# Refining a nanobody against an SRPBCC family protein

The target is an SRPBCC family protein from Alphaproteobacteria.

Target sequence: MIYHEHTRSIDATPEEVWSVLGRFMHIDEFAPEVKSVDALTDGADGRGSKRRCHFENGTSLVEEVIDWQANRGYTVRLSEMAAMPLREANAGIAIEPLARGRSKVRRGMQYRVKYGPLG

Starting nanobody, numbered sequentially along the chain: QVQLQESGGGLVQSGGSLRLSCAASRNYRLKNYTGWYRQAPGNQRELVASILSNGRTNYVDSVKGRFTISRDIAENTVYLQMNSLNPEDTAVYYCKGLSITFNTYNAYWGKGTQVTVSS

Folding the sequences together gives this model.
Amino acid sequence: MIYHEHTRSIDATPEEVWSVLGRFMHIDEFAPEVKSVDALTDGADGRGSKRRCHFENGTSLVEEVIDWQANRGYTVRLSEMAAMPLREANAGIAIEPLARGRSKVRRGMQYRVKYGPLG
Amino acid sequence: QVQLQESGGGLVQSGGSLRLSCAASRNYRLKNYTGWYRQAPGNQRELVASILSNGRTNYVDSVKGRFTISRDIAENTVYLQMNSLNPEDTAVYYCKGLSITFNTYNAYWGKGTQVTVSS
């Protein structure tokens, strides 16, 4: 199991950060590597919401929300990752309040890299 | 370099109106989040109103019905129309913008504009 994590702080409250990052179907508006998004589900964002992200390099993947906590973050399961041989891939964003109206934002991904058995 | 410039402050009598402007330099788009904040002497800086990329607005209770936040995308400017002003609205008003990507999390503040409401 491989895990990557990036942590940043920002002079903004969790609610302010979430007003951007919580816009699940609009990730292409703030993630420059994402060229476009297809919303695969309708209705309010939350558990079960799905998006297909099309990346600038021509690849795509599907992300499904498996945990959603307004103003605090979400976790997605990744699938349809034809460009990479990944299994059991999850990604997420977590927002923690800090003093004086600041936040710590953690972005992480975990996955297994696996090639099938060769006969 | 990102710069936010507030204007439109001044001295006004109780019951009067002012319109604040927050203009952003052309290397920053006010499309993610823009908020107006205020700080009266001896107090912490507090949110007054905010506008999201999708146009949704939020207001603190003390200004609801009196203040209106709006955005002009073509001019890259956010406005705060302040009506029915009272002395409790006296403060330095600040514009705040967020620039959030997967790799960068930046908040930008203007230098502030003084609003003084006399009895």

All structures and binding outcomes here are computed predictions rather than measurements.

## Step 1: N to D at position 103, Y to M at position 105

With these two CDR3 substitutions, the nanobody is likely a better binder than the starting design. D103 keeps the backbone hydrogen bond to target R8 and adds contact with target P32. M105 covers the same target residues as the tyrosine: R8, I10 and V105.

Nearby, binder T101 reaches target F30, while binder F102 trades contact with target E33 and a backbone hydrogen bond to R107 for contact with L21 and a backbone bond to R8. A flexible methionine may let the loop settle better, although either substitution could be responsible. Both carry forward as the baseline.

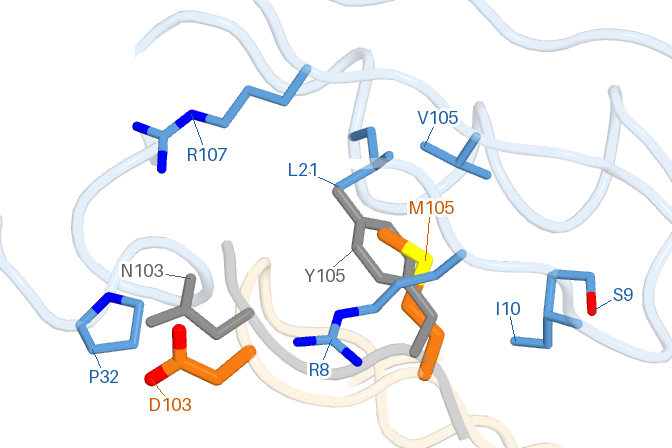
N to D at position 103 and Y to M at position 105, with old side chains gray, new ones orange, and target residues, including R8, I10 and P32, blue. The close-ups each come from a single predicted structure, whose polar contacts are dashed; the text counts only contacts that most of the models share.

## Step 2: K to W at position 96, M to Y at position 105

If the binder acquires this pair, the complex is expected to be far less stable. In the baseline, binder K96 forms a salt bridge with target E16 and a hydrogen bond to the backbone of target D11. Tryptophan lacks the charge for that bridge, a plausible cause, while position 105 merely regains its original residue. The variant cannot be placed reliably, so its contacts are unknown.

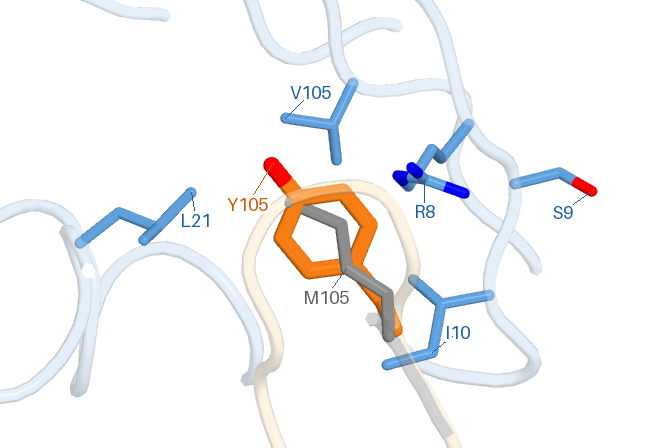
M to Y at position 105, with the variant laid onto the baseline's pose near target R8, I10 and V105.

## Step 3: N to V at position 32, K to N at position 96

This variant is probably a much worse binder. Binder N32, in CDR1, only grazes target V20, so suspicion falls on position 96, where a short, neutral asparagine cannot reproduce the salt bridge to target E16. No dependable bound structure emerges to check that inference.

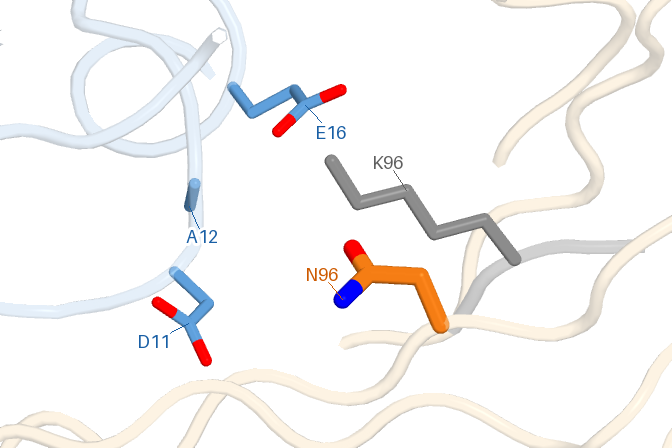
K to N at position 96, beside target D11, A12 and E16.

## Step 4: I to W at position 100, M to R at position 105

These substitutions seem to hurt predicted binding badly. Binder I100, in CDR3, sits against the hydrophobic target residues I10, V17, V20 and L21. Tryptophan keeps I10 and L21 but exchanges the two valines for target F30 and V105. Binder R105 loses target V105 and brings its positive charge close to target R8. Both extra bulk and repulsion may contribute.

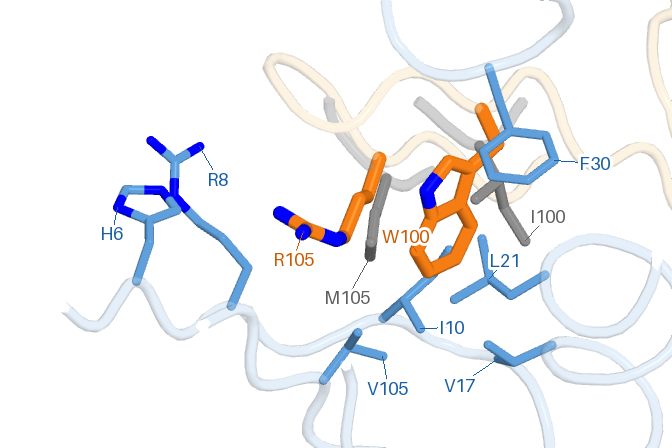
I to W at position 100 and M to R at position 105, among target R8, I10, L21 and F30.

## Step 5: F to Q at position 102, D to Q at position 103

With two glutamines, modelled binding weakens. Binder F102 nestles among target L21, I27, F30, A31, I93 and R107, whereas Q102 touches only target P32. Binder Q103 retains the backbone bond to target R8 but lets go of P32. A polar amide is probably a poor replacement for a ring in this largely hydrophobic pocket.

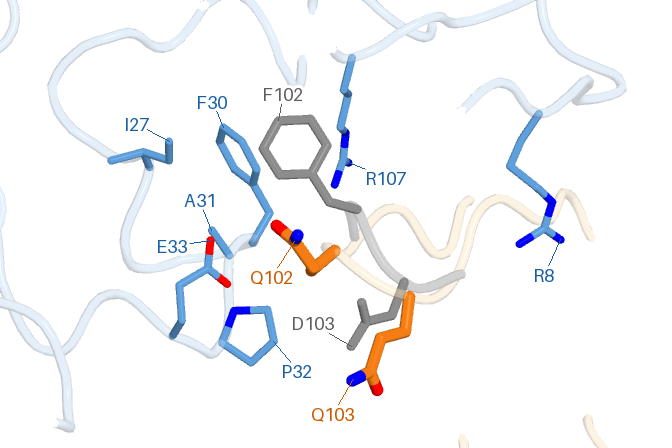
F to Q at position 102 and D to Q at position 103, near target R8, F30, P32 and R107.

## Step 6: L to N at position 98, F to V at position 102

Engagement of the target is predicted to wane. Binder L98 rests on target A12 and E16, while asparagine only brushes E16 and V20. Binder V102 preserves the backbone hydrogen bond with target F30 but no longer reaches L21, I27 or I93. Binder D103 gains a salt bridge to target R107, yet also approaches the like-charged E33. Reduced packing at both substituted sites may explain the decline.

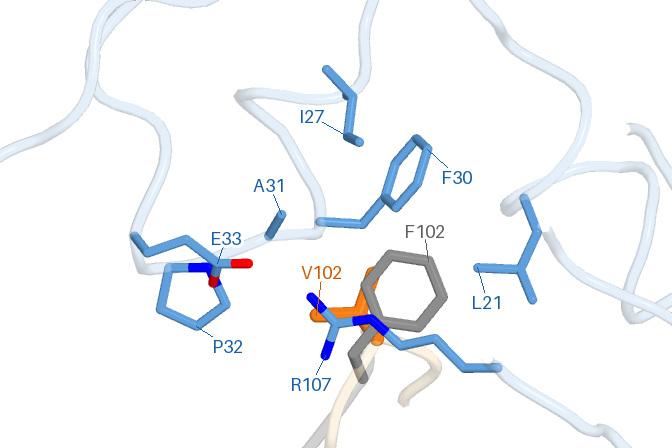
F to V at position 102, with target L21, I27, F30 and R107.

## Step 7: F to L at position 102, M to E at position 105

This pair likely makes a far poorer binder than the baseline. Binder L102 touches target A31 and E33, missing most of the ring's partners. Binder E105 keeps methionine's contacts and forms a salt bridge with target R107, but binder D103 loses its hold on target R8 and P32. The new bridge apparently cannot offset an underfilled pocket and a charge beside hydrophobic residues.

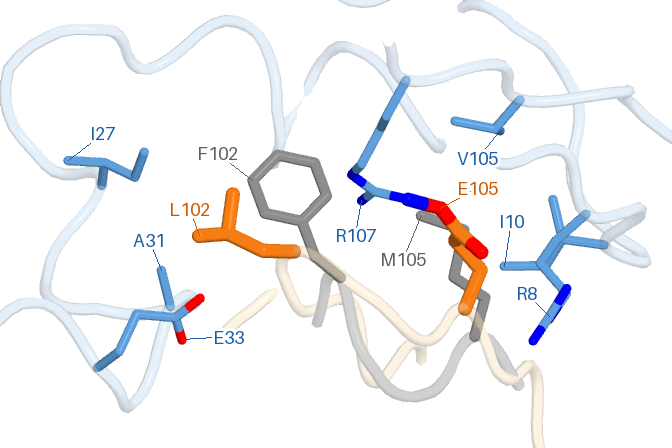
F to L at position 102 and M to E at position 105, near target I10, A31, E33 and R107.

## Step 8: Y to H at position 33, T to V at position 101

Should the binder take on these substitutions, the modelled complex becomes much less stable. Binder Y33 leans on target E16, whereas histidine makes only a glancing contact with target S19. Binder V101 touches target P32 in place of F30, and neighbouring F102 loses target I27 and its bond to R8. Valine resembles threonine in shape but lacks the hydroxyl, which may matter for the loop's conformation.

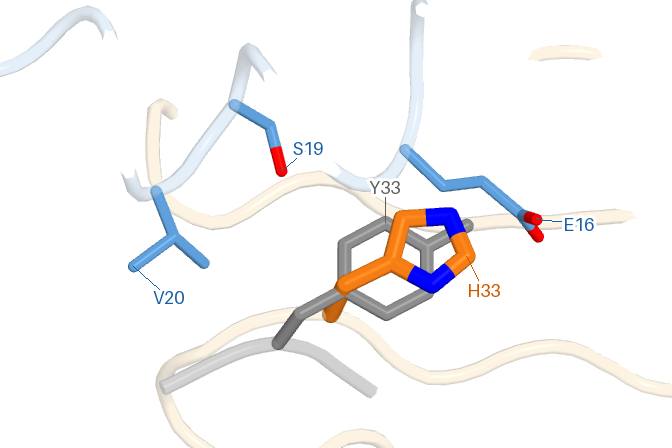
Y to H at position 33, beside target E16, S19 and V20.

## Step 9: Y to R at position 33, M to Y at position 105

The prediction here is a worse binder. Binder R33 adds a salt bridge to target E16, and Y105 meets the same residues as methionine. However, three contacts gained in step 1 disappear: binder T101 with target F30, and binder F102 with target R8 and L21. This suggests that position 105 influences how the rest of CDR3 sits.

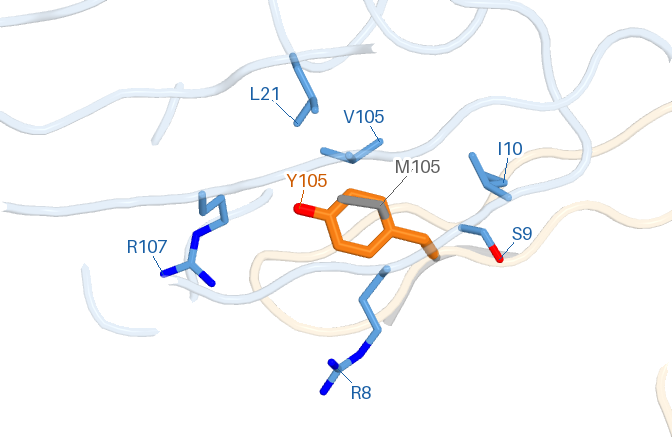
M to Y at position 105, against target R8, I10 and V105.

## Step 10: S to A at position 53, M to V at position 105

This combination appears to do considerable harm to computed binding. Alanine removes the CDR2 hydrogen bond from S53 to target R23. Binder V105 reaches target I10 but not R8 or V105, and binder I100 loses target I10. Valine may be too short to span these strands, though its effect is not separated from alanine's.

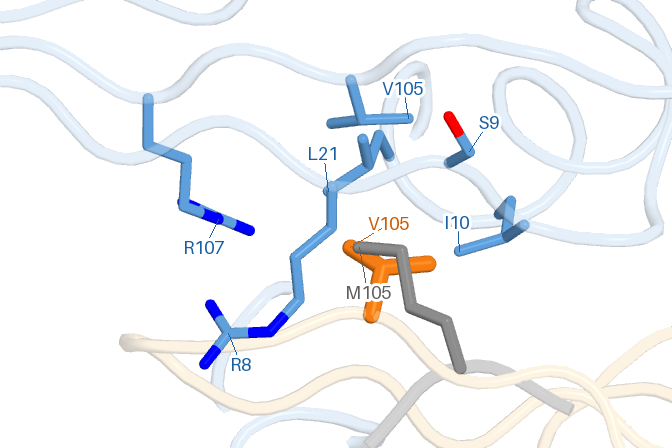
M to V at position 105, near target R8, I10 and V105.

## Step 11: K to L at position 96, T to I at position 101

With these substitutions, predicted binding weakens sharply. Leucine cannot make lysine's polar links to target D11 and E16, and isoleucine adds bulk where threonine meets target F30. The bound arrangement is too uncertain to interpret, but the result fits the earlier losses on replacing binder K96.

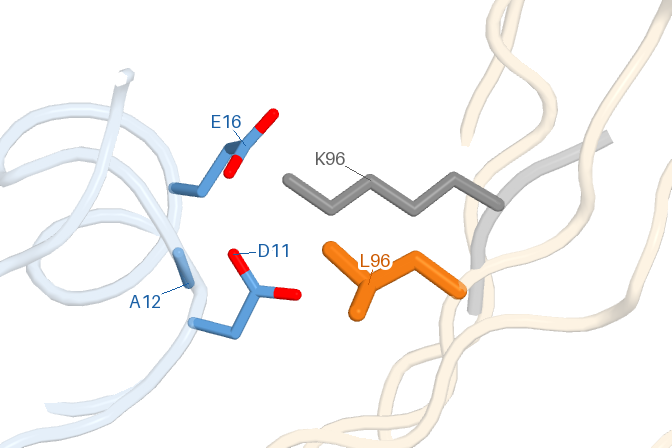
K to L at position 96, with target D11, A12 and E16.

## Step 12: Y to Q at position 33, M to W at position 105

The variant's modelled engagement of the target falls steeply. Binder Q33 still touches target E16 and adds a hydrogen bond to S19, while binder W105 retains methionine's partners. Binder F102 loses target L21 and its bond to R8, as in step 9, so a ring at position 105 may disturb the loop. The contacts do not fully explain so large a drop.

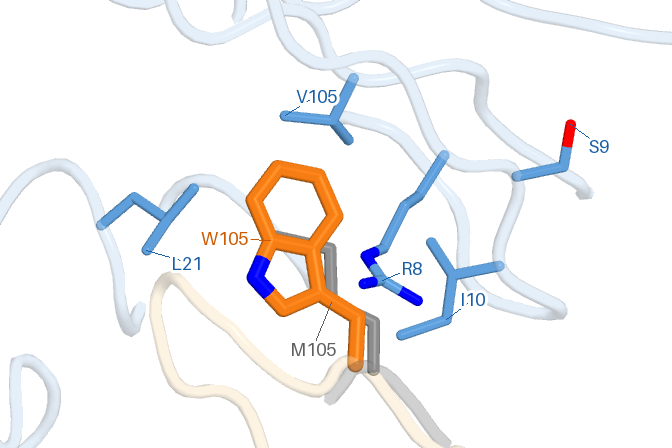
M to W at position 105, beside target R8, I10 and V105.

## Step 13: N to D at position 54, R to V at position 56

These CDR2 substitutions likely give a better binder than the baseline. Binder N54 hardly reaches target R23, whereas D54 forms a salt bridge with it. Binder L52 also settles against R23, binder S53 hydrogen-bonds to target E29, and binder Y37 replaces Y33 in packing against target E16. Binder F102 loses its bond to target R8.

Neither residue at position 56 makes lasting contact. Both substitutions make CDR2 less positive, however, which may suit the area around target R23. The pair joins those from step 1 in the new baseline.

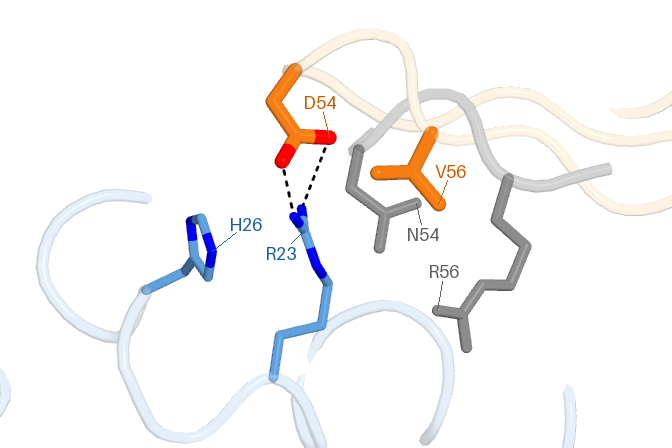
N to D at position 54 and R to V at position 56, with target R23 and H26.

## Step 14: S to A at position 53, V to K at position 56

Assuming the binder acquires this pair, the complex is expected to be about as stable as before. Binder A53 gives up the hydrogen bond to target E29 and just skims R23, while binder K56 finds no steady partner. The salt bridge from binder D54 disappears too, but binder Y33 regains target E16 and binder F102 regains target R8. These shifts may balance out, and the bridge appears dispensable. The baseline stays as it is.

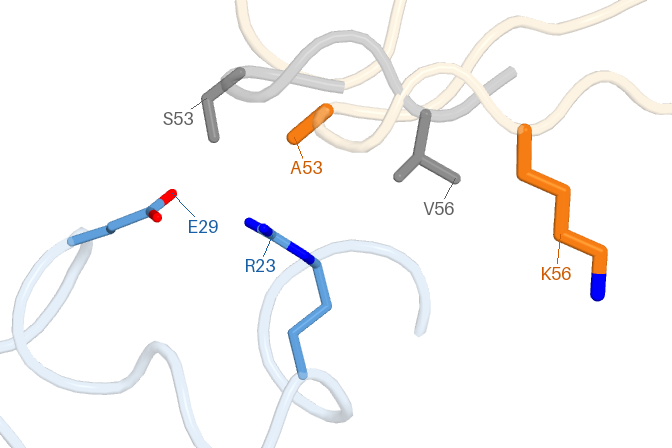
S to A at position 53 and V to K at position 56, with target R23 and E29.

## Step 15: L to A at position 52, F to V at position 102

This is probably a far worse binder. Alanine loses leucine's contact with target R23. Binder V102 again keeps the backbone bond with target F30 while missing L21, I27 and I93, which suggests that this bond cannot stand in for the ring's packing.

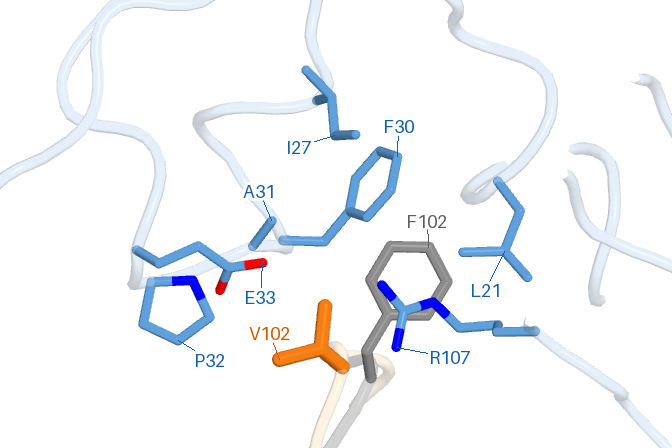
F to V at position 102, among target L21, I27, F30 and A31.

## Step 16: N to L at position 32, T to P at position 101

The pair seems to hurt predicted binding greatly. Binder L32 keeps target V20 and adds E29, while binder P101 touches target P32 instead of F30. Elsewhere, binder L52, L98 and I100 lose target R23, A12 and I10, respectively. Proline restricts the backbone and may reshape CDR3, though leucine could share the blame.

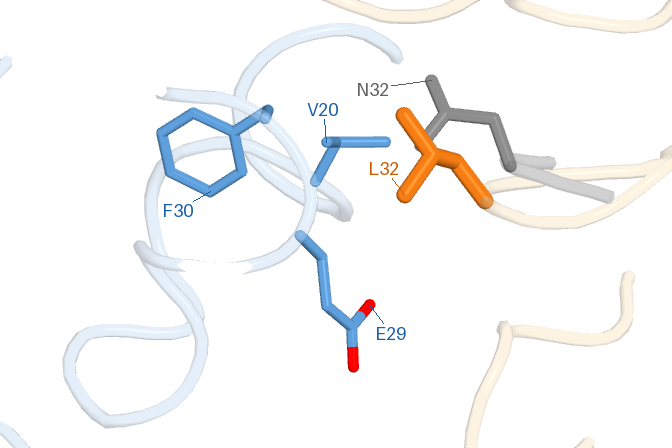
N to L at position 32, near target V20, E29 and F30.

## The best design and what the target favors

The step 13 baseline is the best overall and is predicted to bind far better than the start, with a confidently modelled interface. It carries N to D at position 54, R to V at position 56, N to D at position 103 and Y to M at position 105.

Final sequence: QVQLQESGGGLVQSGGSLRLSCAASRNYRLKNYTGWYRQAPGNQRELVASILSDGVTNYVDSVKGRFTISRDIAENTVYLQMNSLNPEDTAVYYCKGLSITFDTMNAYWGKGTQVTVSS

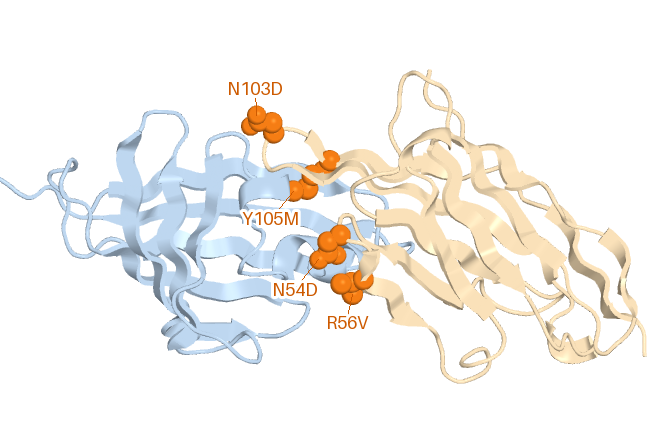
The final complex, with the target pale blue, the binder pale orange and side chains that differ from the start as orange spheres.

Because every step pairs two substitutions, preferences at single positions remain inferences. The predictions favor an interface carried by CDR3. On the binder, that means lysine at 96 for target D11 and E16, aliphatic side chains at 98 and 100 along the target's E16 to L21 helix, threonine at 101, and phenylalanine at 102 to fill the pocket around target L21, I27 and I93. Aspartate at 103 works well alongside a flexible, uncharged methionine at 105, which spans target R8, I10 and V105.

Outside CDR3, the predictions favor keeping binder N32, Y33 and L52 and placing aspartate at 54 near target R23, with some latitude at 53 and 56. They argue against removing the charge at 96, enlarging 100, replacing the threonine at 101 with a nonpolar residue, making 102 smaller or polar, or giving 105 a charged, short or aromatic side chain. A new salt bridge is unlikely to pay for disturbed CDR3 packing.